User: The target is bacterial arsenate reductase.
Target sequence: MRVGEEVSAGKVKIGAEEALELARSVSKILVARGKKLVEFDMRRSPPPDDELLGLILGRSGTLRAPAIRTGKTLLVGFNEEAYRRVFG
Starting nanobody, numbered sequentially along the chain: QVQLVESGGGMVQPGGSLRLSCAASGFTFSDSIMSWVRRAPGKGPEWVSTIGLDSSETYYADSVKGRFTISRDNAKNTLYLQMNSLKPEDTALYYCARLPSPYSPDDGGPHWGQGTQVTVSS

This is the structural model for those sequences.
């Protein structure tokens, strides 16, 4: 039984097209890779679409959780240092 | 208008427990990632804990892991922080913070409540 997917129909998942649109709306993306944090400068050197999607989408083809947008920065996945930066 | 009202702070002895609450209004609570942030005397904000849109995704600063538990009740628009085994270094003003989800328009970053004071001293 799946719980939670009925809570916000159409709002729980962001697919590839929406994820690209979101990524293009920011100037910086921080992607959590375990304890590492990978940074992308979307203004100067945005990666190709396929590379970007490989970094920010999960196995299901939807934006990796948790995800937050603050100002012109998109943070994908959990990383303690990144969350300290957002609030600190 | 976003409103966040923290409560449940107080004075406790080391080793004690407190449960903080944050009443939320003015936004769709169930669509927002929620966080607790604290500010010790003379220090800047320190992230404490974050909870995803449902209760299955919880994250903690290393300094509070195993002692603090974040939870939410989306039916009551309320965020909680259960704090156990409190230490003097946990003394701080604790804020509830709302972060915009990727689905929502950016509205200027995190929103904060007024905070609730937690004081741990013998």
């Amino acid at each position: 039984m799946r719980v939670g997917e009925e809570v916000s129909a159409g709002k729980v998942k962001i697919g590839a097209e929406e994820a690209l649109e979101l990524a293009r709306s920011v100037s910086k993306i921080l992607v959590a890779r375990g304890k590492k944090l990978v940074e992308f400068d979307m203004r100067r050197s945005p990666p190709p679409d396929d590379e970007l999607l490989g970094l920010i989408l999960g196995r299901s083809g939807t934006l990796r959780a948790p995800a937050i947008r603050t100002g012109k920065t998109l943070l994908v996945g959990f990383n303690e240092e990144a969350y300290r930066r957002v609030f600190g | 208008q976003v409103q966040l009202v923290e409560s449940g702070g107080g004075m406790v002895q080391p080793g004690g427990s407190l449960r903080l609450s944050c009443a939320a209004s003015g936004f769709t609570f169930s669509d927002s990632i929620m966080s607790w942030v604290r500010r010790a005397p003379g220090k800047g904000p320190e992230w404490v804990s974050t909870i995803g849109l449902d209760s299955s995704e919880t994250y903690y600063a290393d300094s509070v892991k195993g002692r603090f538990t974040i939870s939410r009740d989306n039916a009551k628009n309320t965020l909680y922080l259960q704090m156990n085994s409190l230490k003097p270094e946990d003394t701080a003003l604790y804020y509830c913070a709302r972060l915009p989800s990727p689905y929502s328009p950016d509205d200027g970053g995190p929103h904060w409540g007024q905070g609730t004071q937690v004081t741990v001293s013998s």

Reply: Every structure and change in binding described here is predicted, not measured.

User: True or false: a mutant with Tyr59Met in CDR2 and Tyr103Ser in CDR3 would outperform the starting binder.

Reply: False, it is predicted to underperform. In the starting binder, Tyr59 rests against target Pro66 and Phe78, while Tyr103 lies along target Val12, Lys13 and Ile14 and hydrogen-bonds to the Val12 backbone. The mutant cannot be placed reliably, so its contacts are unknown. Losing two aromatic rings plausibly removes useful packing. The start remains the parent sequence.

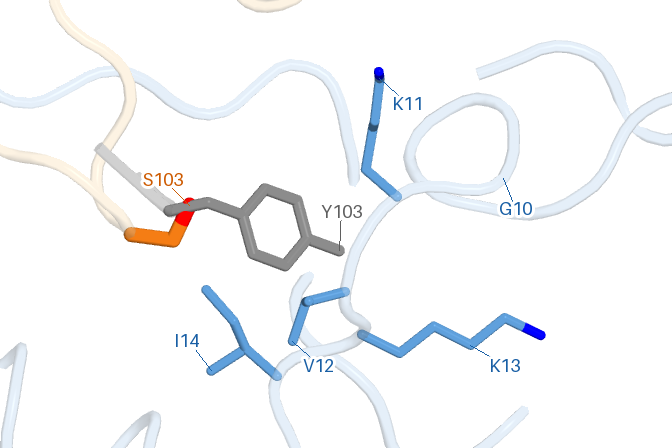
Tyr103Ser is shown with the old side chain gray, the new one orange and target residues Gly10 to Ile14 blue. Only one of the repeated predictions is pictured each time, with dashes for its possible hydrogen bonds; the discussion ignores those that don't recur across predictions.

User: Is Pro110Ile, in CDR3, an upgrade?

Reply: Yes, a predicted upgrade. Both side chains touch target Phe87, so the visible differences lie elsewhere. Binder Pro100 now meets target Arg69 and Thr70 and forms a backbone-to-backbone hydrogen bond with Arg69, although binder Glu46 loses its salt bridge to target Arg84. Removing proline's backbone constraint may let the loop settle against this target strand. Ile110 joins the parent sequence.

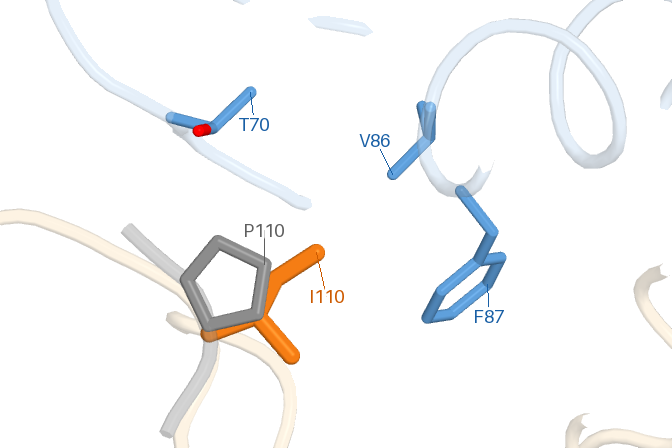
Pro110Ile is shown beside target Thr70, Val86 and Phe87.

User: Imagine the parent sequence with Met34Phe in CDR1 and Tyr103Leu in CDR3. How would its affinity compare?

Reply: Its predicted affinity is higher. Binder residue 34 has no stable target contact in either form. Tyr103 touches target Val12 and Ile14, whereas Leu103 touches Ile14 and the helix residue Leu22, an aliphatic pair that seems well suited to leucine. Binder Pro45, Leu53 and Ala97 also pick up target Gly88, Val12 and Phe87, respectively, while binder Leu99 leaves Phe87 and Pro100 leaves target Arg69. Neither replacement can take sole credit, and both are carried forward.

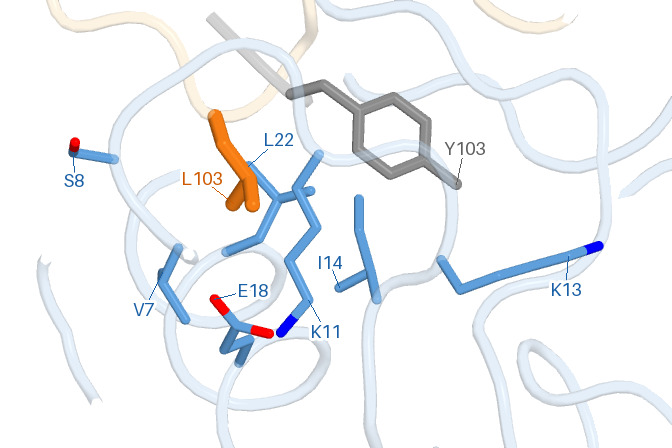
Tyr103Leu is shown with target Lys11, Ile14, Glu18 and Leu22.

User: What do Asp31Asn in CDR1 and Leu103Val do to binding?

Reply: Predicted binding becomes weaker. Binder Asp31 touches target Gly10 and hydrogen-bonds to its backbone, but the neutral Asn31 finds no lasting partner. The shorter Val103 keeps target Ile14 without reaching Leu22, and the binder shifts position. Either loss could account for the result, and the parent sequence stays as it is.

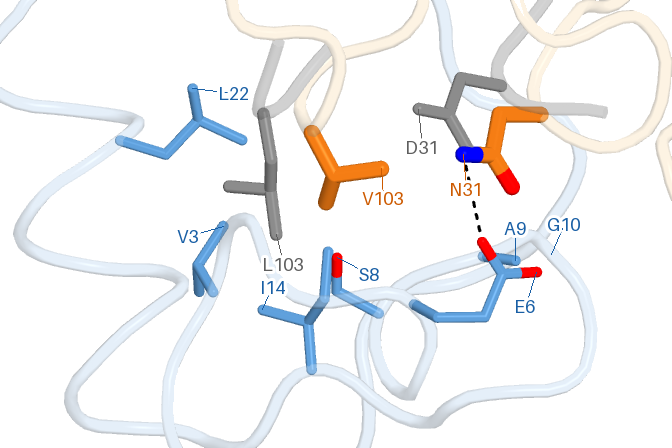
Leu103Val and Asp31Asn are shown with target Gly10, Ile14 and Leu22.

User: Is it correct to say that Pro105Phe, in CDR3, outperforms the parent sequence?

Reply: No, it is predicted to underperform. Neither residue engages the target steadily, so direct contacts do not explain this. Binder Pro45, Leu53 and Ala97 lose their target contacts, which suggests an indirect effect, perhaps through the shape of the loop.

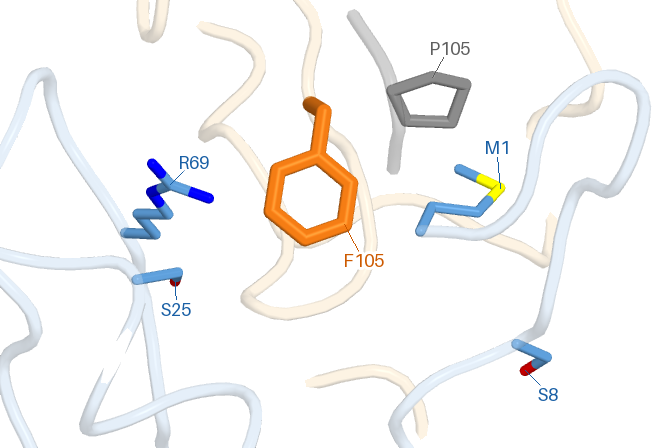
Pro105Phe is shown with target Met1, Ser8, Ser25 and Arg69.

User: Tag the mutant with Thr50Val in CDR2 and Asp106Ile in CDR3 as better, worse or a tie.

Reply: Worse, by prediction. Binder Thr50 sits against target Tyr83, and Val50 adds target Phe78. Binder Asp106 only grazes target Arg69, and Ile106 has no steady partner. The binder moves, and its Leu103 loses target Leu22, so an extra hydrophobic contact in one place comes with losses in others.

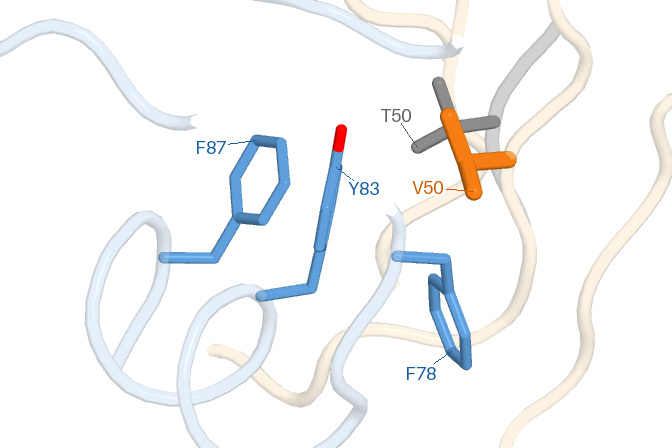
Thr50Val is shown with target Phe78, Tyr83 and Phe87.

User: True or false: Leu53Trp in CDR2 with Ala97Met in CDR3 would beat the parent sequence.

Reply: False, it is predicted to fall far short. Binder residue 53 trades target Val12 for Lys11, while Met97 touches target Phe87 as alanine does. The binder is displaced, and its framework loses the Trp47 contact with target Arg84 and the Asp62 backbone hydrogen bond to target Glu80. Both replacements add bulk, possibly more than the interface can accommodate.

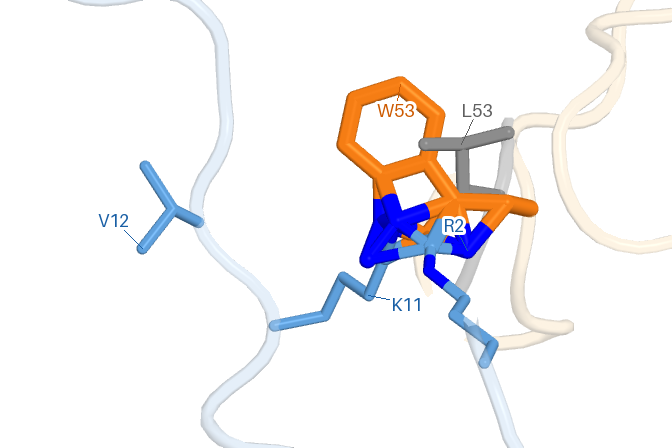
Leu53Trp is shown with target Arg2, Lys11 and Val12, the old binder overlaid on the new pose.

User: Is Ile33Val in CDR1, together with Leu53Val, an upgrade?

Reply: No, a predicted downgrade. Binder residue 33 stays on target Ile68, and residue 53 moves from target Val12 to Lys11. Farther away, binder Leu103 loses target Leu22, and binder Ile110 loses the contact with target Val86 that it has in the parent sequence. Trimming two hydrophobic side chains may loosen the fit.

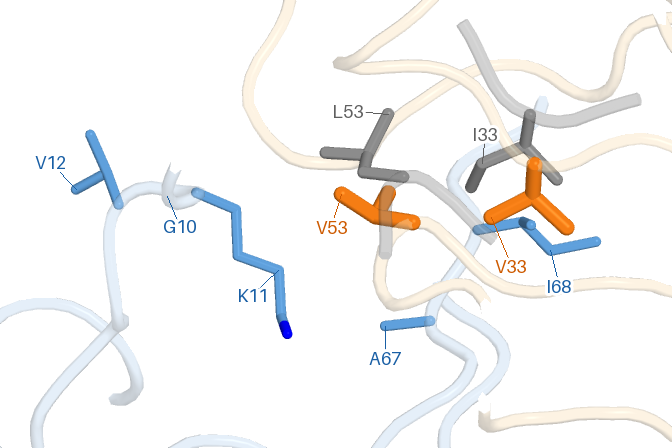
Leu53Val and Ile33Val are shown with target Lys11, Val12 and Ile68.

User: Suppose the only differences from the parent sequence are Tyr59Val and Leu103Phe. How does affinity compare?

Reply: It is predicted to be much lower. Binder Val59 keeps target Phe78 but exchanges Pro66 for Tyr83. Binder Phe103 retains target Ile14 and Leu22 and adds Leu63. However, the binder reorients, and its Trp47 comes off target Phe78 and Arg84. That disruption of the framework contacts may outweigh the new packing.

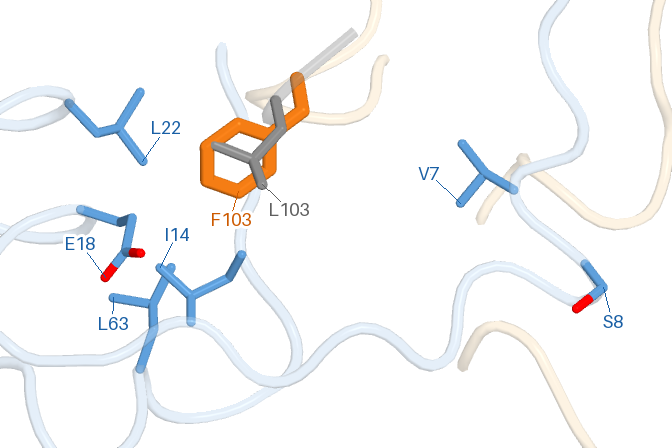
Leu103Phe is shown with target Ile14, Glu18, Leu22 and Leu63.

User: What consequence does Asp31Ser have on its own?

Reply: Binding is expected to weaken. Binder Ser31 merely brushes target Ser8 and Ala9, and the hydrogen bond to the Gly10 backbone is gone. The binder shifts, with its Pro45, Ala97 and Leu103 each giving up a contact. This single replacement suggests that aspartate helps hold the parent sequence against the target loop.

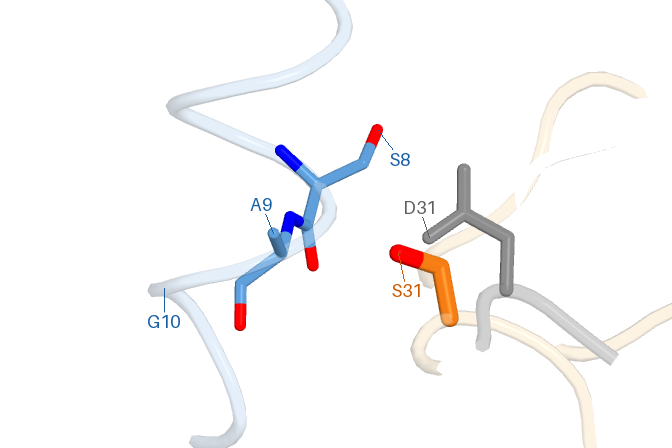
Asp31Ser is shown with target Ser8, Ala9 and Gly10.

User: Is it fair to say that Ser35Val, in CDR1, outperforms the parent sequence?

Reply: No, its modelled binding is weaker. Serine and valine both touch target Phe87, but in the mutant binder Ala97 loses that ring and binder Ile110 loses target Val86. A branched side chain may crowd its neighbors here, even though its partner is hydrophobic.

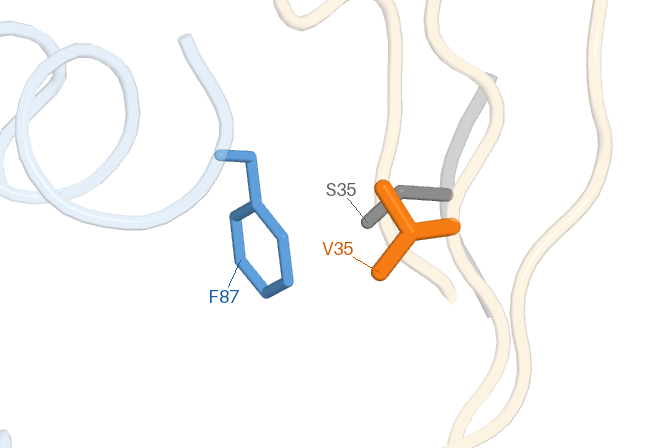
Ser35Val is shown beside target Phe87.

User: Better, worse or a tie: Asp31Glu with Ser104Asn in CDR3?

Reply: Worse, according to the prediction. Binder Glu31 keeps the charge and still touches target Gly10, but lacks the hydrogen bond, perhaps because it is too long. Binder Ser104 makes a backbone hydrogen bond to target Arg69, whereas Asn104 holds no steady contact. The costs of the two replacements cannot be separated.

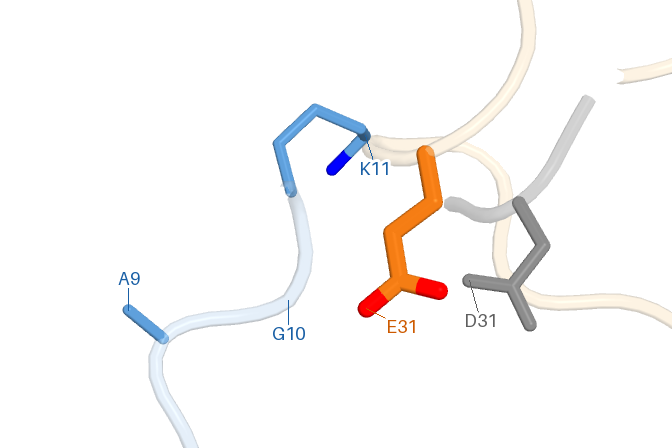
Asp31Glu is shown with target Ala9, Gly10 and Lys11.

User: True or false: Ala97Gly and Asp107Ile, both in CDR3, would improve on the parent sequence.

Reply: False, the mutant is predicted to be far worse. Glycine lacks the methyl group that binder Ala97 offers target Phe87, and that contact disappears. Ile107 loses aspartate's faint contact with target Arg69. The binder also shifts, and its Leu103, Ser104 and Ile110 part from target Leu22, Arg69 and Val86, respectively. The pair seems to unsettle much of CDR3.

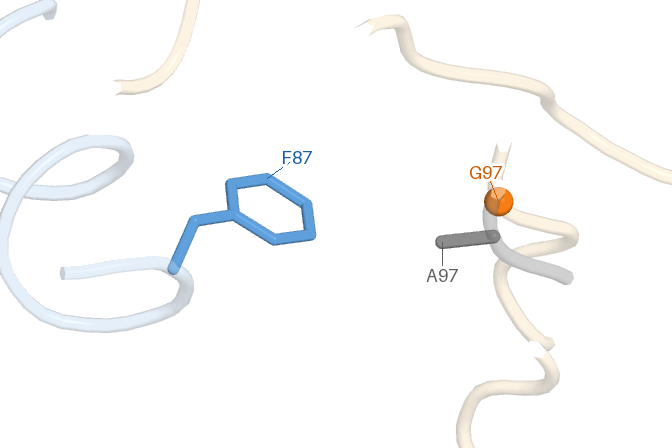
Ala97Gly is shown beside target Phe87.

User: Is Asp31Met with Tyr59Lys an upgrade?

Reply: No, a large predicted downgrade. No dependable bound arrangement emerges, so the new contacts are unknown. The binder gives up the aspartate that bonds to target Gly10 and the ring that covers target Pro66 and Phe78. A charged lysine is probably a poor match for that nonpolar patch.

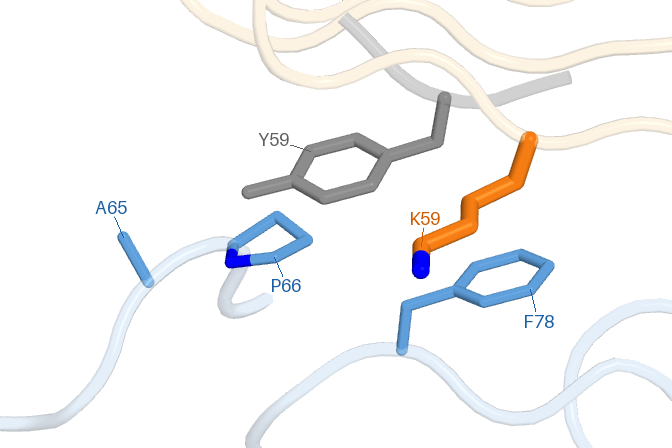
Tyr59Lys is shown with target Ala65, Pro66 and Phe78.

User: Picture the parent sequence with Ser104Asp and Ile110Pro. Where would its affinity stand?

Reply: Far lower, as computed. Binder Asp104 loses the backbone hydrogen bond to target Arg69 and forms no salt bridge in its place, despite their opposite charges. Pro110 keeps target Phe87 but not Val86. The binder changes position, and its Leu53 and Leu103 lose target Val12 and Leu22.

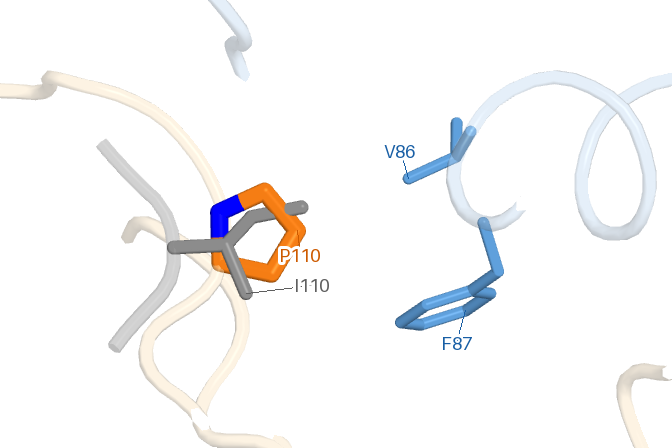
Ile110Pro is shown with target Val86 and Phe87.

User: What does Ile110Pro alone do to binding?

Reply: Predicted binding weakens. Binder Ile110 nestles against target Val86 and Phe87, while proline only skims Thr70 and Phe87. This supports the idea that isoleucine fits the end of the target helix better. The drop is smaller than in the double mutant, suggesting that Ser104Asp adds a cost of its own there.

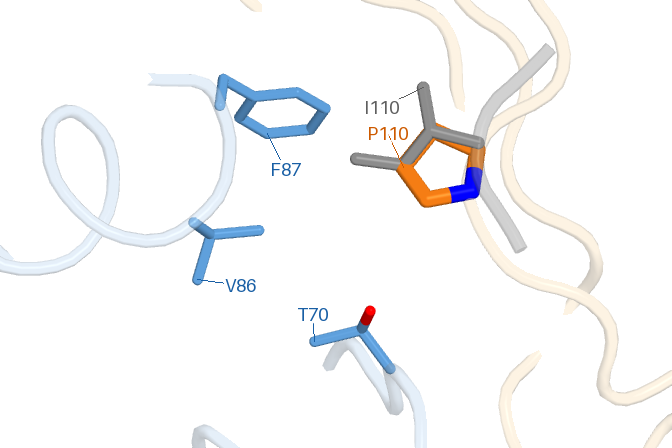
Ile110Pro is shown with target Thr70, Val86 and Phe87.

User: Is it correct that Leu53Asn with Ile110Phe outperforms the parent sequence?

Reply: No, it is predicted to underperform by a wide margin. The polar Asn53 leaves target Val12 and scarcely reaches Gly10, while Phe110 keeps target Val86 and Phe87. The binder moves, gaining a salt bridge from its Asp54 to target Lys11, but its Pro45, Trp47 and Ala97 lose target Gly88, Arg84 and Phe87. Either the missing leucine or the bulkier ring could be responsible.

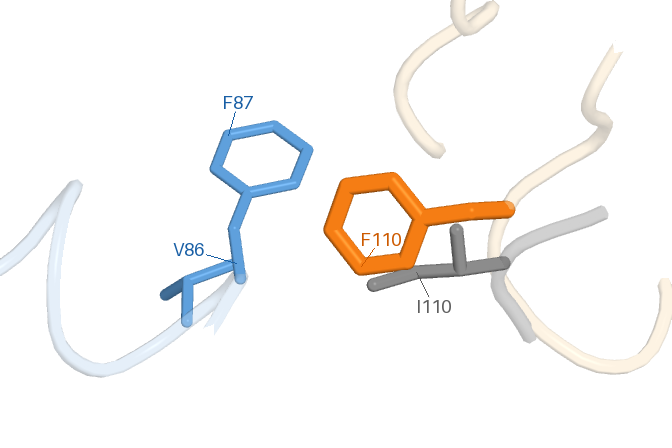
Ile110Phe is shown with target Val86 and Phe87.

User: How would you tag Gly52Phe in CDR2 with Ser104Gly: better, worse or a tie?

Reply: Better, by prediction. Binder Gly52 has no stable target contact, but Phe52 lays a ring against target Pro66 and Ile68, apparently covering available hydrophobic surface. Gly104 preserves the backbone hydrogen bond to target Arg69, which needs no binder side chain. Binder Leu99 regains target Phe87, while binder Trp47, Leu53 and Ala97 lose target Arg84, Val12 and Phe87. The new ring is a plausible source of the gain, but neither replacement is tested alone. Both are kept.

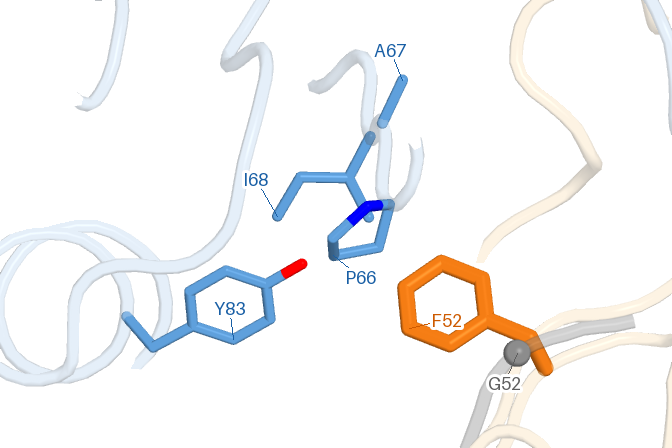
Gly52Phe is shown with target Pro66, Ala67, Ile68 and Tyr83.

User: Which design is best overall?

Reply: The one carrying Met34Phe, Gly52Phe, Tyr103Leu, Ser104Gly and Pro110Ile. It is predicted to bind far better than the start, with a confidently modelled interface.
Final sequence: QVQLVESGGGMVQPGGSLRLSCAASGFTFSDSIFSWVRRAPGKGPEWVSTIFLDSSETYYADSVKGRFTISRDNAKNTLYLQMNSLKPEDTALYYCARLPSPLGPDDGGIHWGQGTQVTVSS

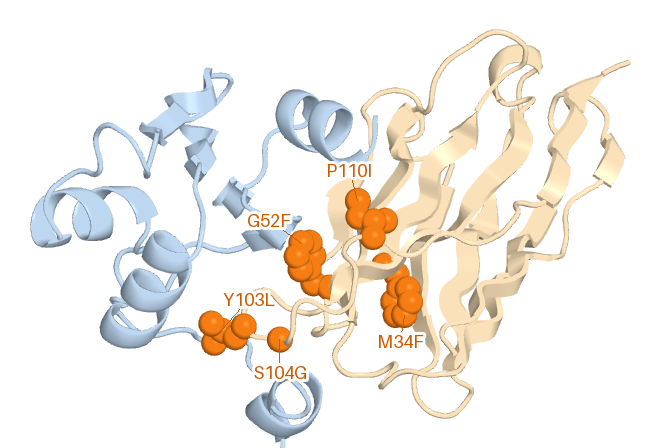
The final complex is shown with the target pale blue, the binder pale orange and the side chains that differ from the start as orange spheres.

User: What does this target want from a binder?

Reply: The predictions favor closely fitted hydrophobic packing. Target Phe87 is surrounded by binder Ser35, Val37, Trp47, Leu99 and Ile110, with serine preferred to valine at 35 and isoleucine to proline at 110. Binder Trp47, Thr50, Phe52 and Tyr59 cover the patch formed by target Pro66, Ile68, Phe78 and Tyr83, where aromatic rings at 52 and 59 appear useful. Leucine at binder position 103 reaches target Ile14 and Leu22.

Polar contacts seem to depend on geometry more than charge. Serine or glycine at binder position 104 keeps the backbone bond to target Arg69, whereas asparagine and aspartate lose it. Every mutant replacing binder Asp31 fares worse, although that residue is not among the final model's contacts.

The predictions argue against removing binder Tyr59 or Pro105, and against the tested replacements of Leu53 and Ala97, though only Pro105 among these is changed in isolation. They also warn against trusting an added contact when it pulls the rest of the binder out of place.